Exploring mutations in a minibinder for a Blastopirellula protein

The target is a carboxypeptidase regulatory-like domain-containing protein from Blastopirellula.

Target sequence: MPKTNFTNRKPLCSAARSSLWVCGLLAFAGCGGSTYDVAPVKGQVTLDGEPIPQTSVMFLPDSGRPAVAITDEQGNYELAYTRDSRGAPPGIYRVEISTAALLSFPKPSDEKFPARYNTETELVYEVKDEINLIDFHLQKK

Starting binder sequence: SALEIQAYKYLVYKRIAANPRYRDVAEAMARGLLLVSEIRERIKDSPELSEIFDDYVDFAGLSDDDPQ

All structures and binding effects here are model predictions, and experiments might show otherwise.

Problem: Do E to F at position 4, Y to G at 10, L to I at 11 and Y to L at 13 improve or worsen predicted binding?

Solution: They worsen it greatly, and no reliable pose emerges. In the starting binder's first helix, E4 forms a salt bridge with target R86, Y10 and Y13 rest on target F105, and L11 covers target M58, L60 and P66. Changing them together hides which matters most.

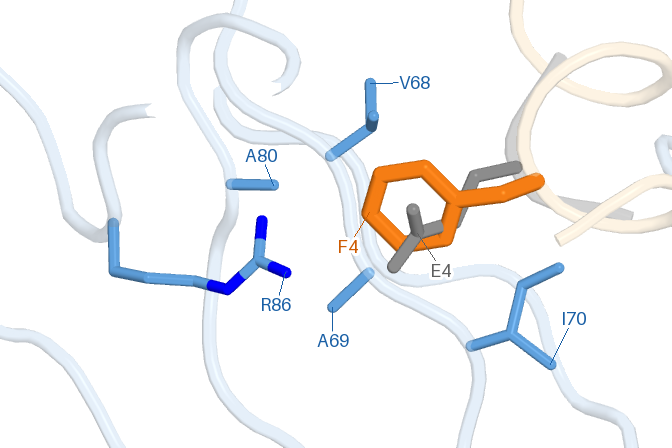
E to F at position 4 near target I70 and R86, with the old side chain gray, the new one orange and target residues blue. The close-ups each come from a single predicted structure, whose polar contacts are dashed; the description keeps to bonds found in a majority of the models.

Problem: Should we worry that E to F at position 4 and A to S at 7 might wreck binding?

Solution: Yes, binding is predicted to worsen sharply, again without a trustworthy pose. Phenylalanine cannot pair with target R86, and serine brings a hydroxyl near greasy target M58, V68 and I70. Either could be costly.

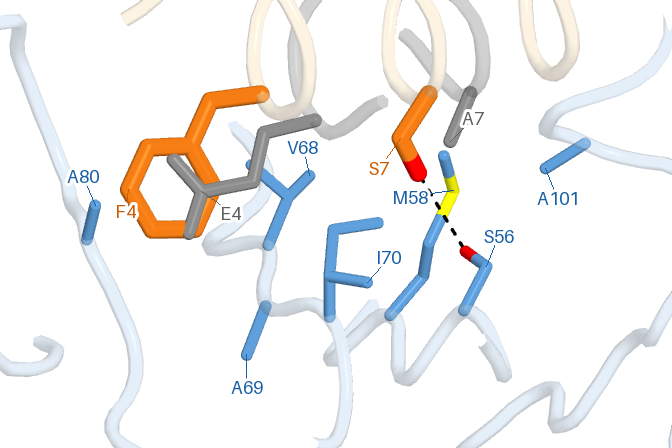
Mutations at positions 4 and 7 near target M58, V68 and I70.

Problem: Would you expect A to V at position 7 and F to G at 59 to help engage the target?

Solution: No, they should hinder engagement. Valine sits more snugly than alanine against target S56, M58, V68 and I70. But glycine removes the fourth-helix ring that covers target V68, A80, Y81 and T82, a plausible cause of the loss. The pose shifts, breaking binder D58's salt bridge with target R65.

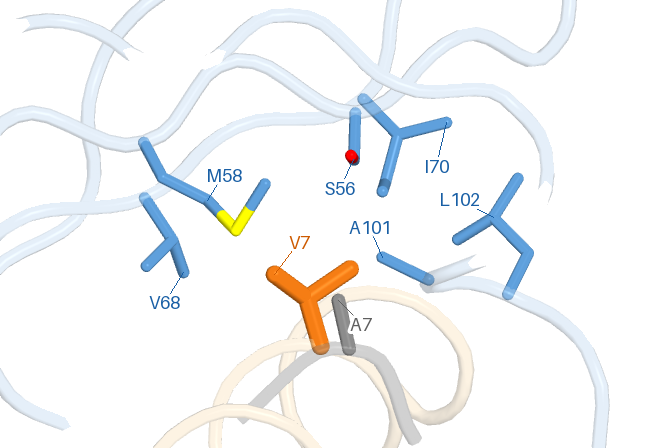
A to V at position 7 near target S56, M58, V68 and I70.

Problem: How does a mutant with E to R at position 4, K to R at 14 and A to S at 17 compare with the starting binder?

Solution: It is predicted to bind more tightly, and these mutations carry forward. Binder R4 lies across target V68, A69, I70 and A80, where its long side chain may compensate for the like charge of target R86. Binder R14 keeps the salt bridge to target E96, while S17 makes no lasting contact. Binder Y10 and Y13 leave target F105, with Y10 moving to target P106.

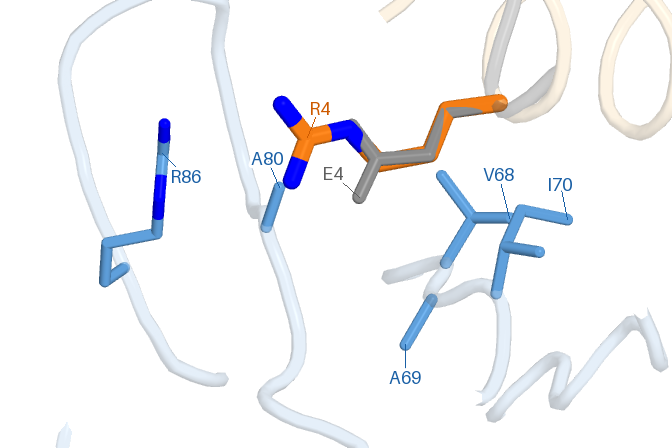
E to R at position 4 near target V68, I70 and R86.

Problem: Do Y to F at position 10, D to N at 55 and F to Y at 59 improve or worsen predicted binding?

Solution: They worsen it. Binder F10 adds contact with target A101, but neutral N55 loses the salt bridge to target R65. Binder Y59 leaves target V68, A80 and Y81, and a backbone hydrogen bond to target R83 apparently does not compensate.

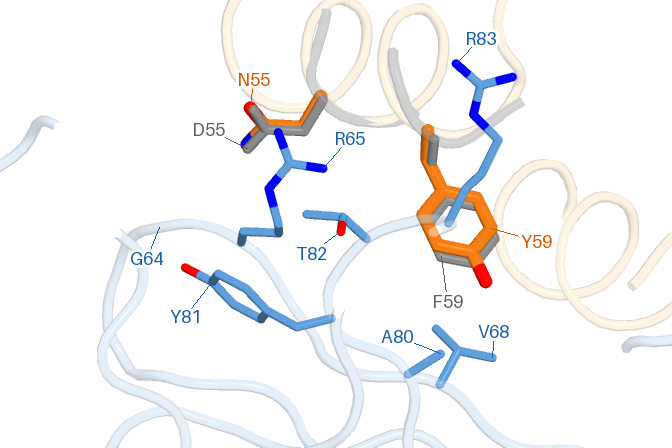
Mutations at positions 55 and 59 near target R65, Y81 and R83.

Problem: Is there reason to fear for binding with L to V at position 3 and A to W at 30?

Solution: Yes, the model predicts weaker binding. Valine still touches target I70. In the second helix, tryptophan rests on target L103, where alanine only grazed target F105. Its bulk may explain why the pose shifts and binder Y10 leaves target P106.

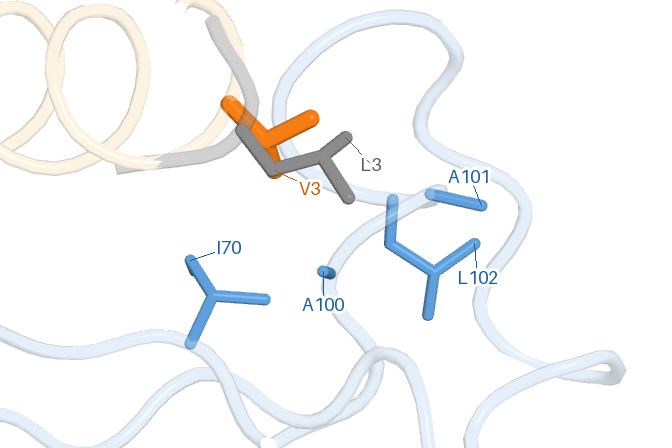
L to V at position 3 near target I70 and L102.

Problem: Should A to L at position 7 and F to Q at 59 help engagement?

Solution: No, they should hinder it severely. Leucine presses against target S56, V68, I70, A101 and L102, but glutamine abandons the patch around target Y81 for target R65. Once again, a larger residue at 7 fails to offset the missing ring, and may itself crowd the interface.

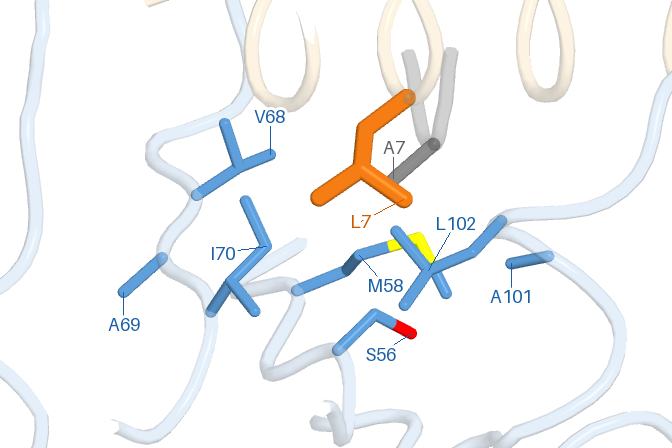
A to L at position 7 near target V68, I70 and L102.

Problem: How does a mutant with R to H at position 4, L to G at 11, R to D at 15 and D to T at 55 compare with the best design so far?

Solution: Its predicted binding is far weaker, with no dependable pose. Glycine removes the side chain covering target M58, L60 and P66, threonine cannot form a salt bridge with target R65, and histidine lacks arginine's reach. These losses probably swamp any benefit from removing binder R15's repulsion with target R94.

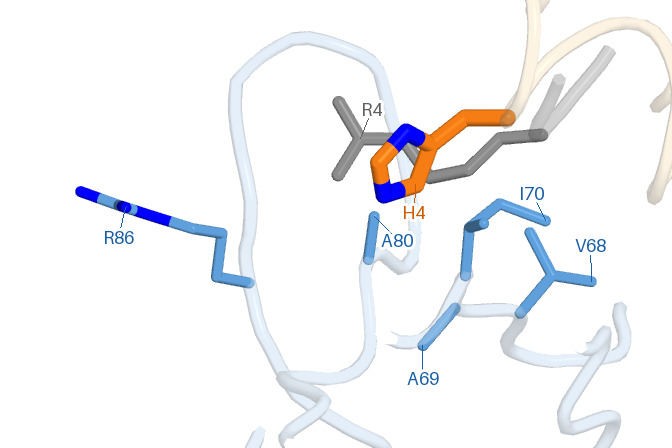
R to H at position 4 near target V68, I70 and R86.

Problem: Do R to K at position 15 and D to E at 55 improve or worsen predicted binding?

Solution: They worsen it. Binder K15 avoids target R94, but E55 touches target R65 without forming the salt bridge. This suggests that aspartate's shorter length matters as well as its charge.

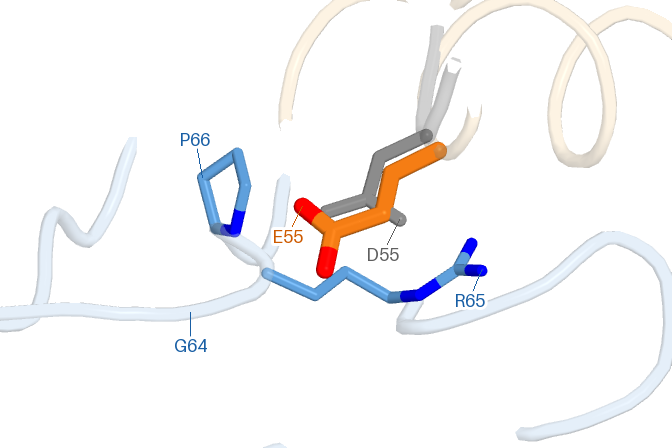
D to E at position 55 near target R65.

Problem: Should we worry about R to Y at position 4 and R to H at 14?

Solution: Yes, predicted binding falls steeply, and the pose is uncertain. Histidine is short and mostly neutral, a poor replacement in the salt bridge to target E96. Rigid tyrosine may also fit the surface around target V68 less well than flexible arginine.

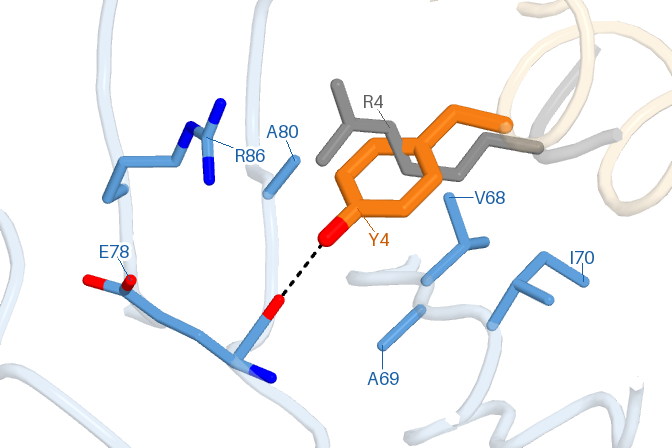
R to Y at position 4 near target V68, A80 and R86.

Problem: Would you expect L to P at position 3, R to E at 15, E to A at 51 and F to L at 59 to aid engagement?

Solution: No, it should suffer badly. Binder L59 meets target R83 instead of the patch around target Y81, so being hydrophobic seems insufficient here. Proline still touches target I70 but may disturb the helix. Neither binder E15 nor A51 holds a contact.

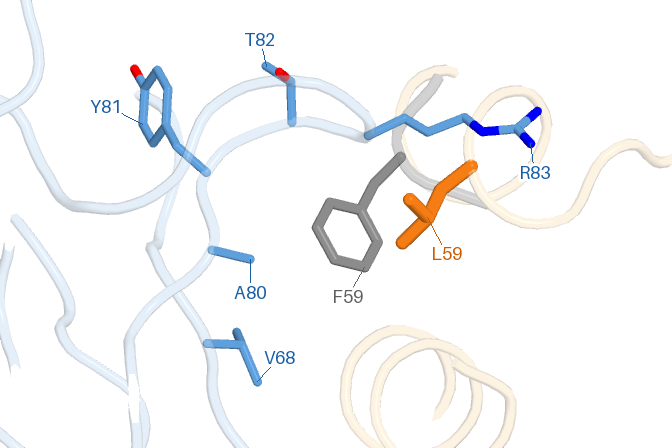
F to L at position 59 near target Y81 and R83.

Problem: How does a mutant with S to Q at position 1, L to Q at 3, Q to R at 6 and P to N at 67 compare with the best design so far?

Solution: It is predicted to bind more tightly, and all these mutations are kept. Binder Q3 retains contact with target I70 while its amide adds a hydrogen bond to target Q54, a plausible gain. Binder R6 lies against target L102, replacing a hydrogen bond to the target's L103 backbone. Binder Q1 only brushes target R83, and N67 stays clear.

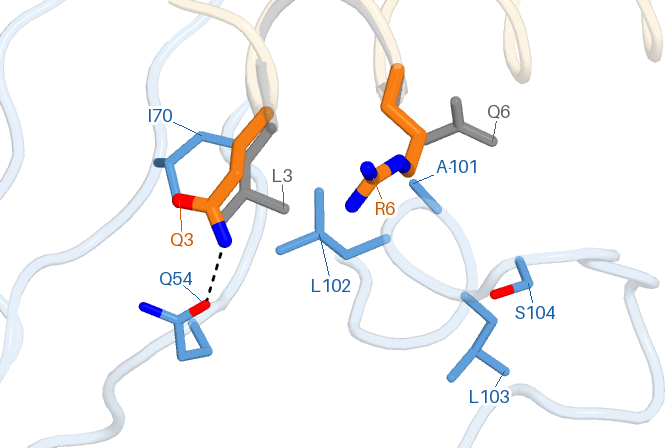
Mutations at positions 3 and 6 near target Q54, I70 and L102.

Problem: Do Q to F at position 3, A to E at 7, L to Y at 11 and Y to V at 13 improve or worsen predicted binding?

Solution: They worsen it. Binder F3 loses the hydrogen bond to target Q54. Binder E7 gains one to target S56, but places a charge against target M58, V68 and I70, which may be costly. Binder Y11 keeps leucine's partners, and position 13 remains out of contact.

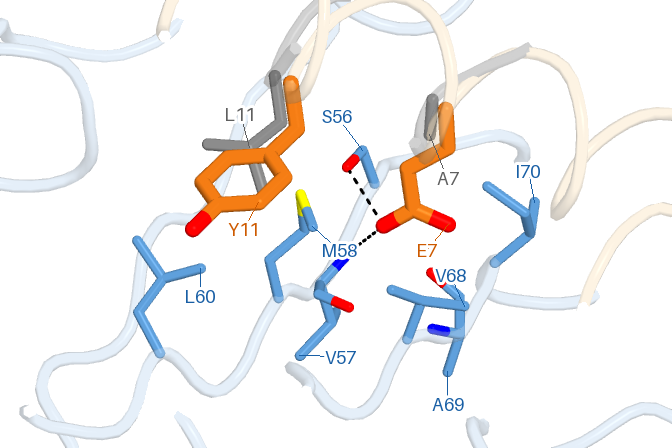
Mutations at positions 7 and 11 near target S56, M58 and L60.

Problem: Are Y to L at position 8 and D to L at 58 a threat to binding?

Solution: Yes, binding is predicted to weaken. Binder position 8 trades target P66 for M58 and V68, while leucine at 58 gives up the salt bridge to target R65. Either change could be responsible.

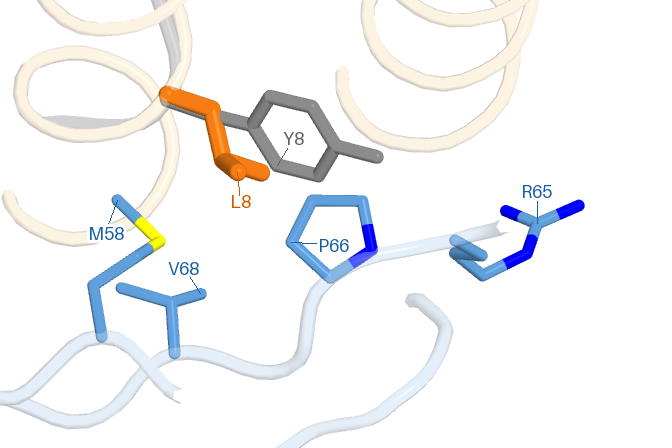
Y to L at position 8 near target M58, P66 and V68.

Problem: Should E to H at position 51 and I to L at 52 help engagement?

Solution: Yes, they should help, and both carry forward. In the fourth helix, binder L52 reaches target P66, which isoleucine does not, plausibly extending the hydrophobic contact. Histidine gives up only a glancing touch on target G64.

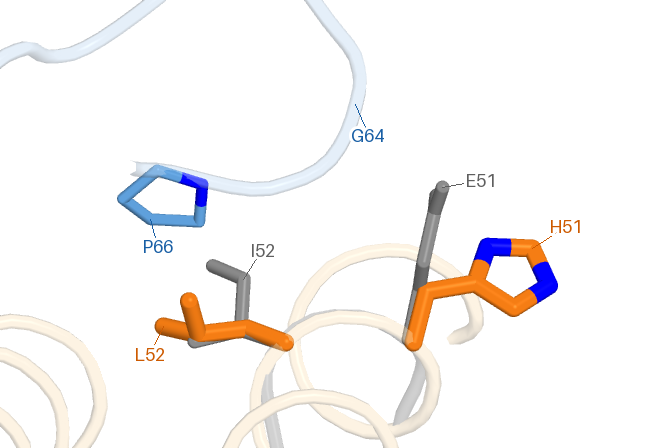
Mutations at positions 51 and 52 near target G64 and P66.

Problem: How does a mutant with R to Y at position 4, K to R at 9 and D to N at 55 compare with the best design so far?

Solution: It is expected to bind far more weakly. Binder Y4 covers target V68, A69, I70 and A80, so its contacts do not explain the drop, and position 9 stays off the target. Likelier causes are the lost salt bridge from position 55 to target R65 and binder R6's departure from target L102.

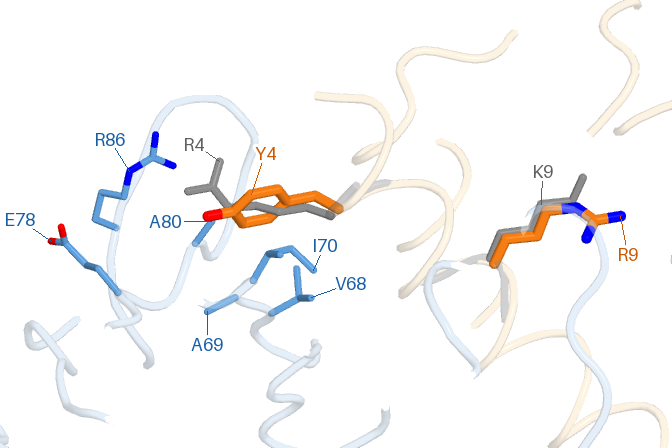
R to Y at position 4 near target V68, I70 and A80.

Problem: Do D to V at position 55 and D to Q at 58 improve or worsen predicted binding?

Solution: They worsen it greatly. Valine still touches target R65 and glutamine hydrogen-bonds to it, but neither forms a salt bridge. Neutral contacts appear to be poor substitutes for paired charges here.

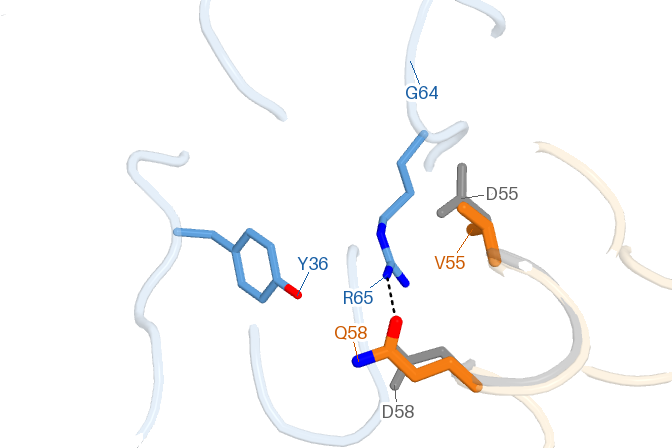
Mutations at positions 55 and 58 near target R65.

Problem: Should we worry about Q to G at position 1, Q to L at 3 and A to E at 30?

Solution: Yes, the prediction is weaker binding. Leucine keeps contact with target I70 but loses the hydrogen bond to target Q54, the clearest change. Glycine drops a faint contact with target R83, and position 30 still only skims target F105.

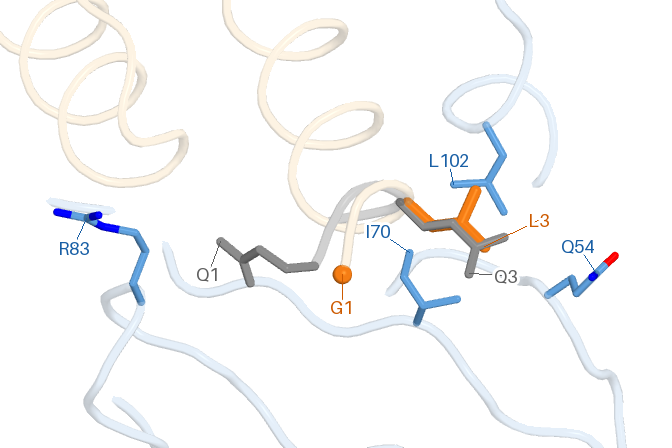
Mutations at positions 1 and 3 near target Q54, I70 and R83.

The best design overall is the mutant that introduces H51 and L52. It has a confidently modelled interface and is predicted to bind far better than the start.

Final binder sequence: QAQRIRAYKYLVYRRISANPRYRDVAEAMARGLLLVSEIRERIKDSPELSHLFDDYVDFAGLSDDDNQ

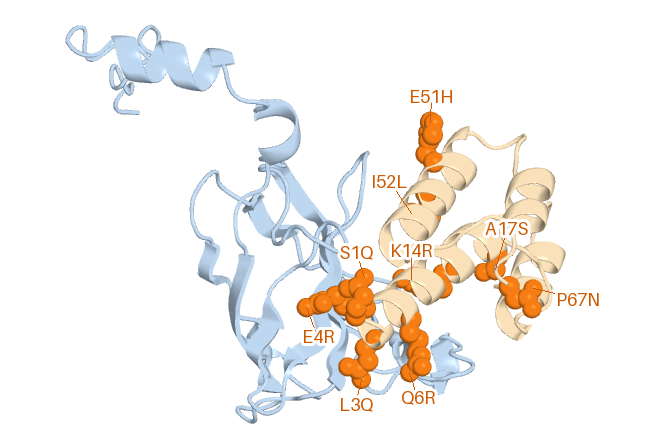
The final complex, with the target pale blue, the binder pale orange and side chains that differ from the start as orange spheres.

The predictions favor a binder that grips with its first and fourth helices. In the first, they favor a hydrogen-bonding Q3 beside target Q54 and I70, long arginines at 4 and 6 against target V68, A80 and L102, and a positive R14 facing target E96. Hydrophobic contact comes from binder Y8 on target P66, Y10 on target A101 and P106, and L11 on target M58, L60 and P66. In the fourth, they favor leucine at 52 on target P66, aspartates at 55 and 58 around target R65, and phenylalanine at 59 over target V68, A80, Y81 and T82.

Mutations always come in groups here, so individual credit remains an inference. Still, the predictions argue against replacing either aspartate, L11 or F59, putting a ring at position 4, or exchanging the small alanine at 7.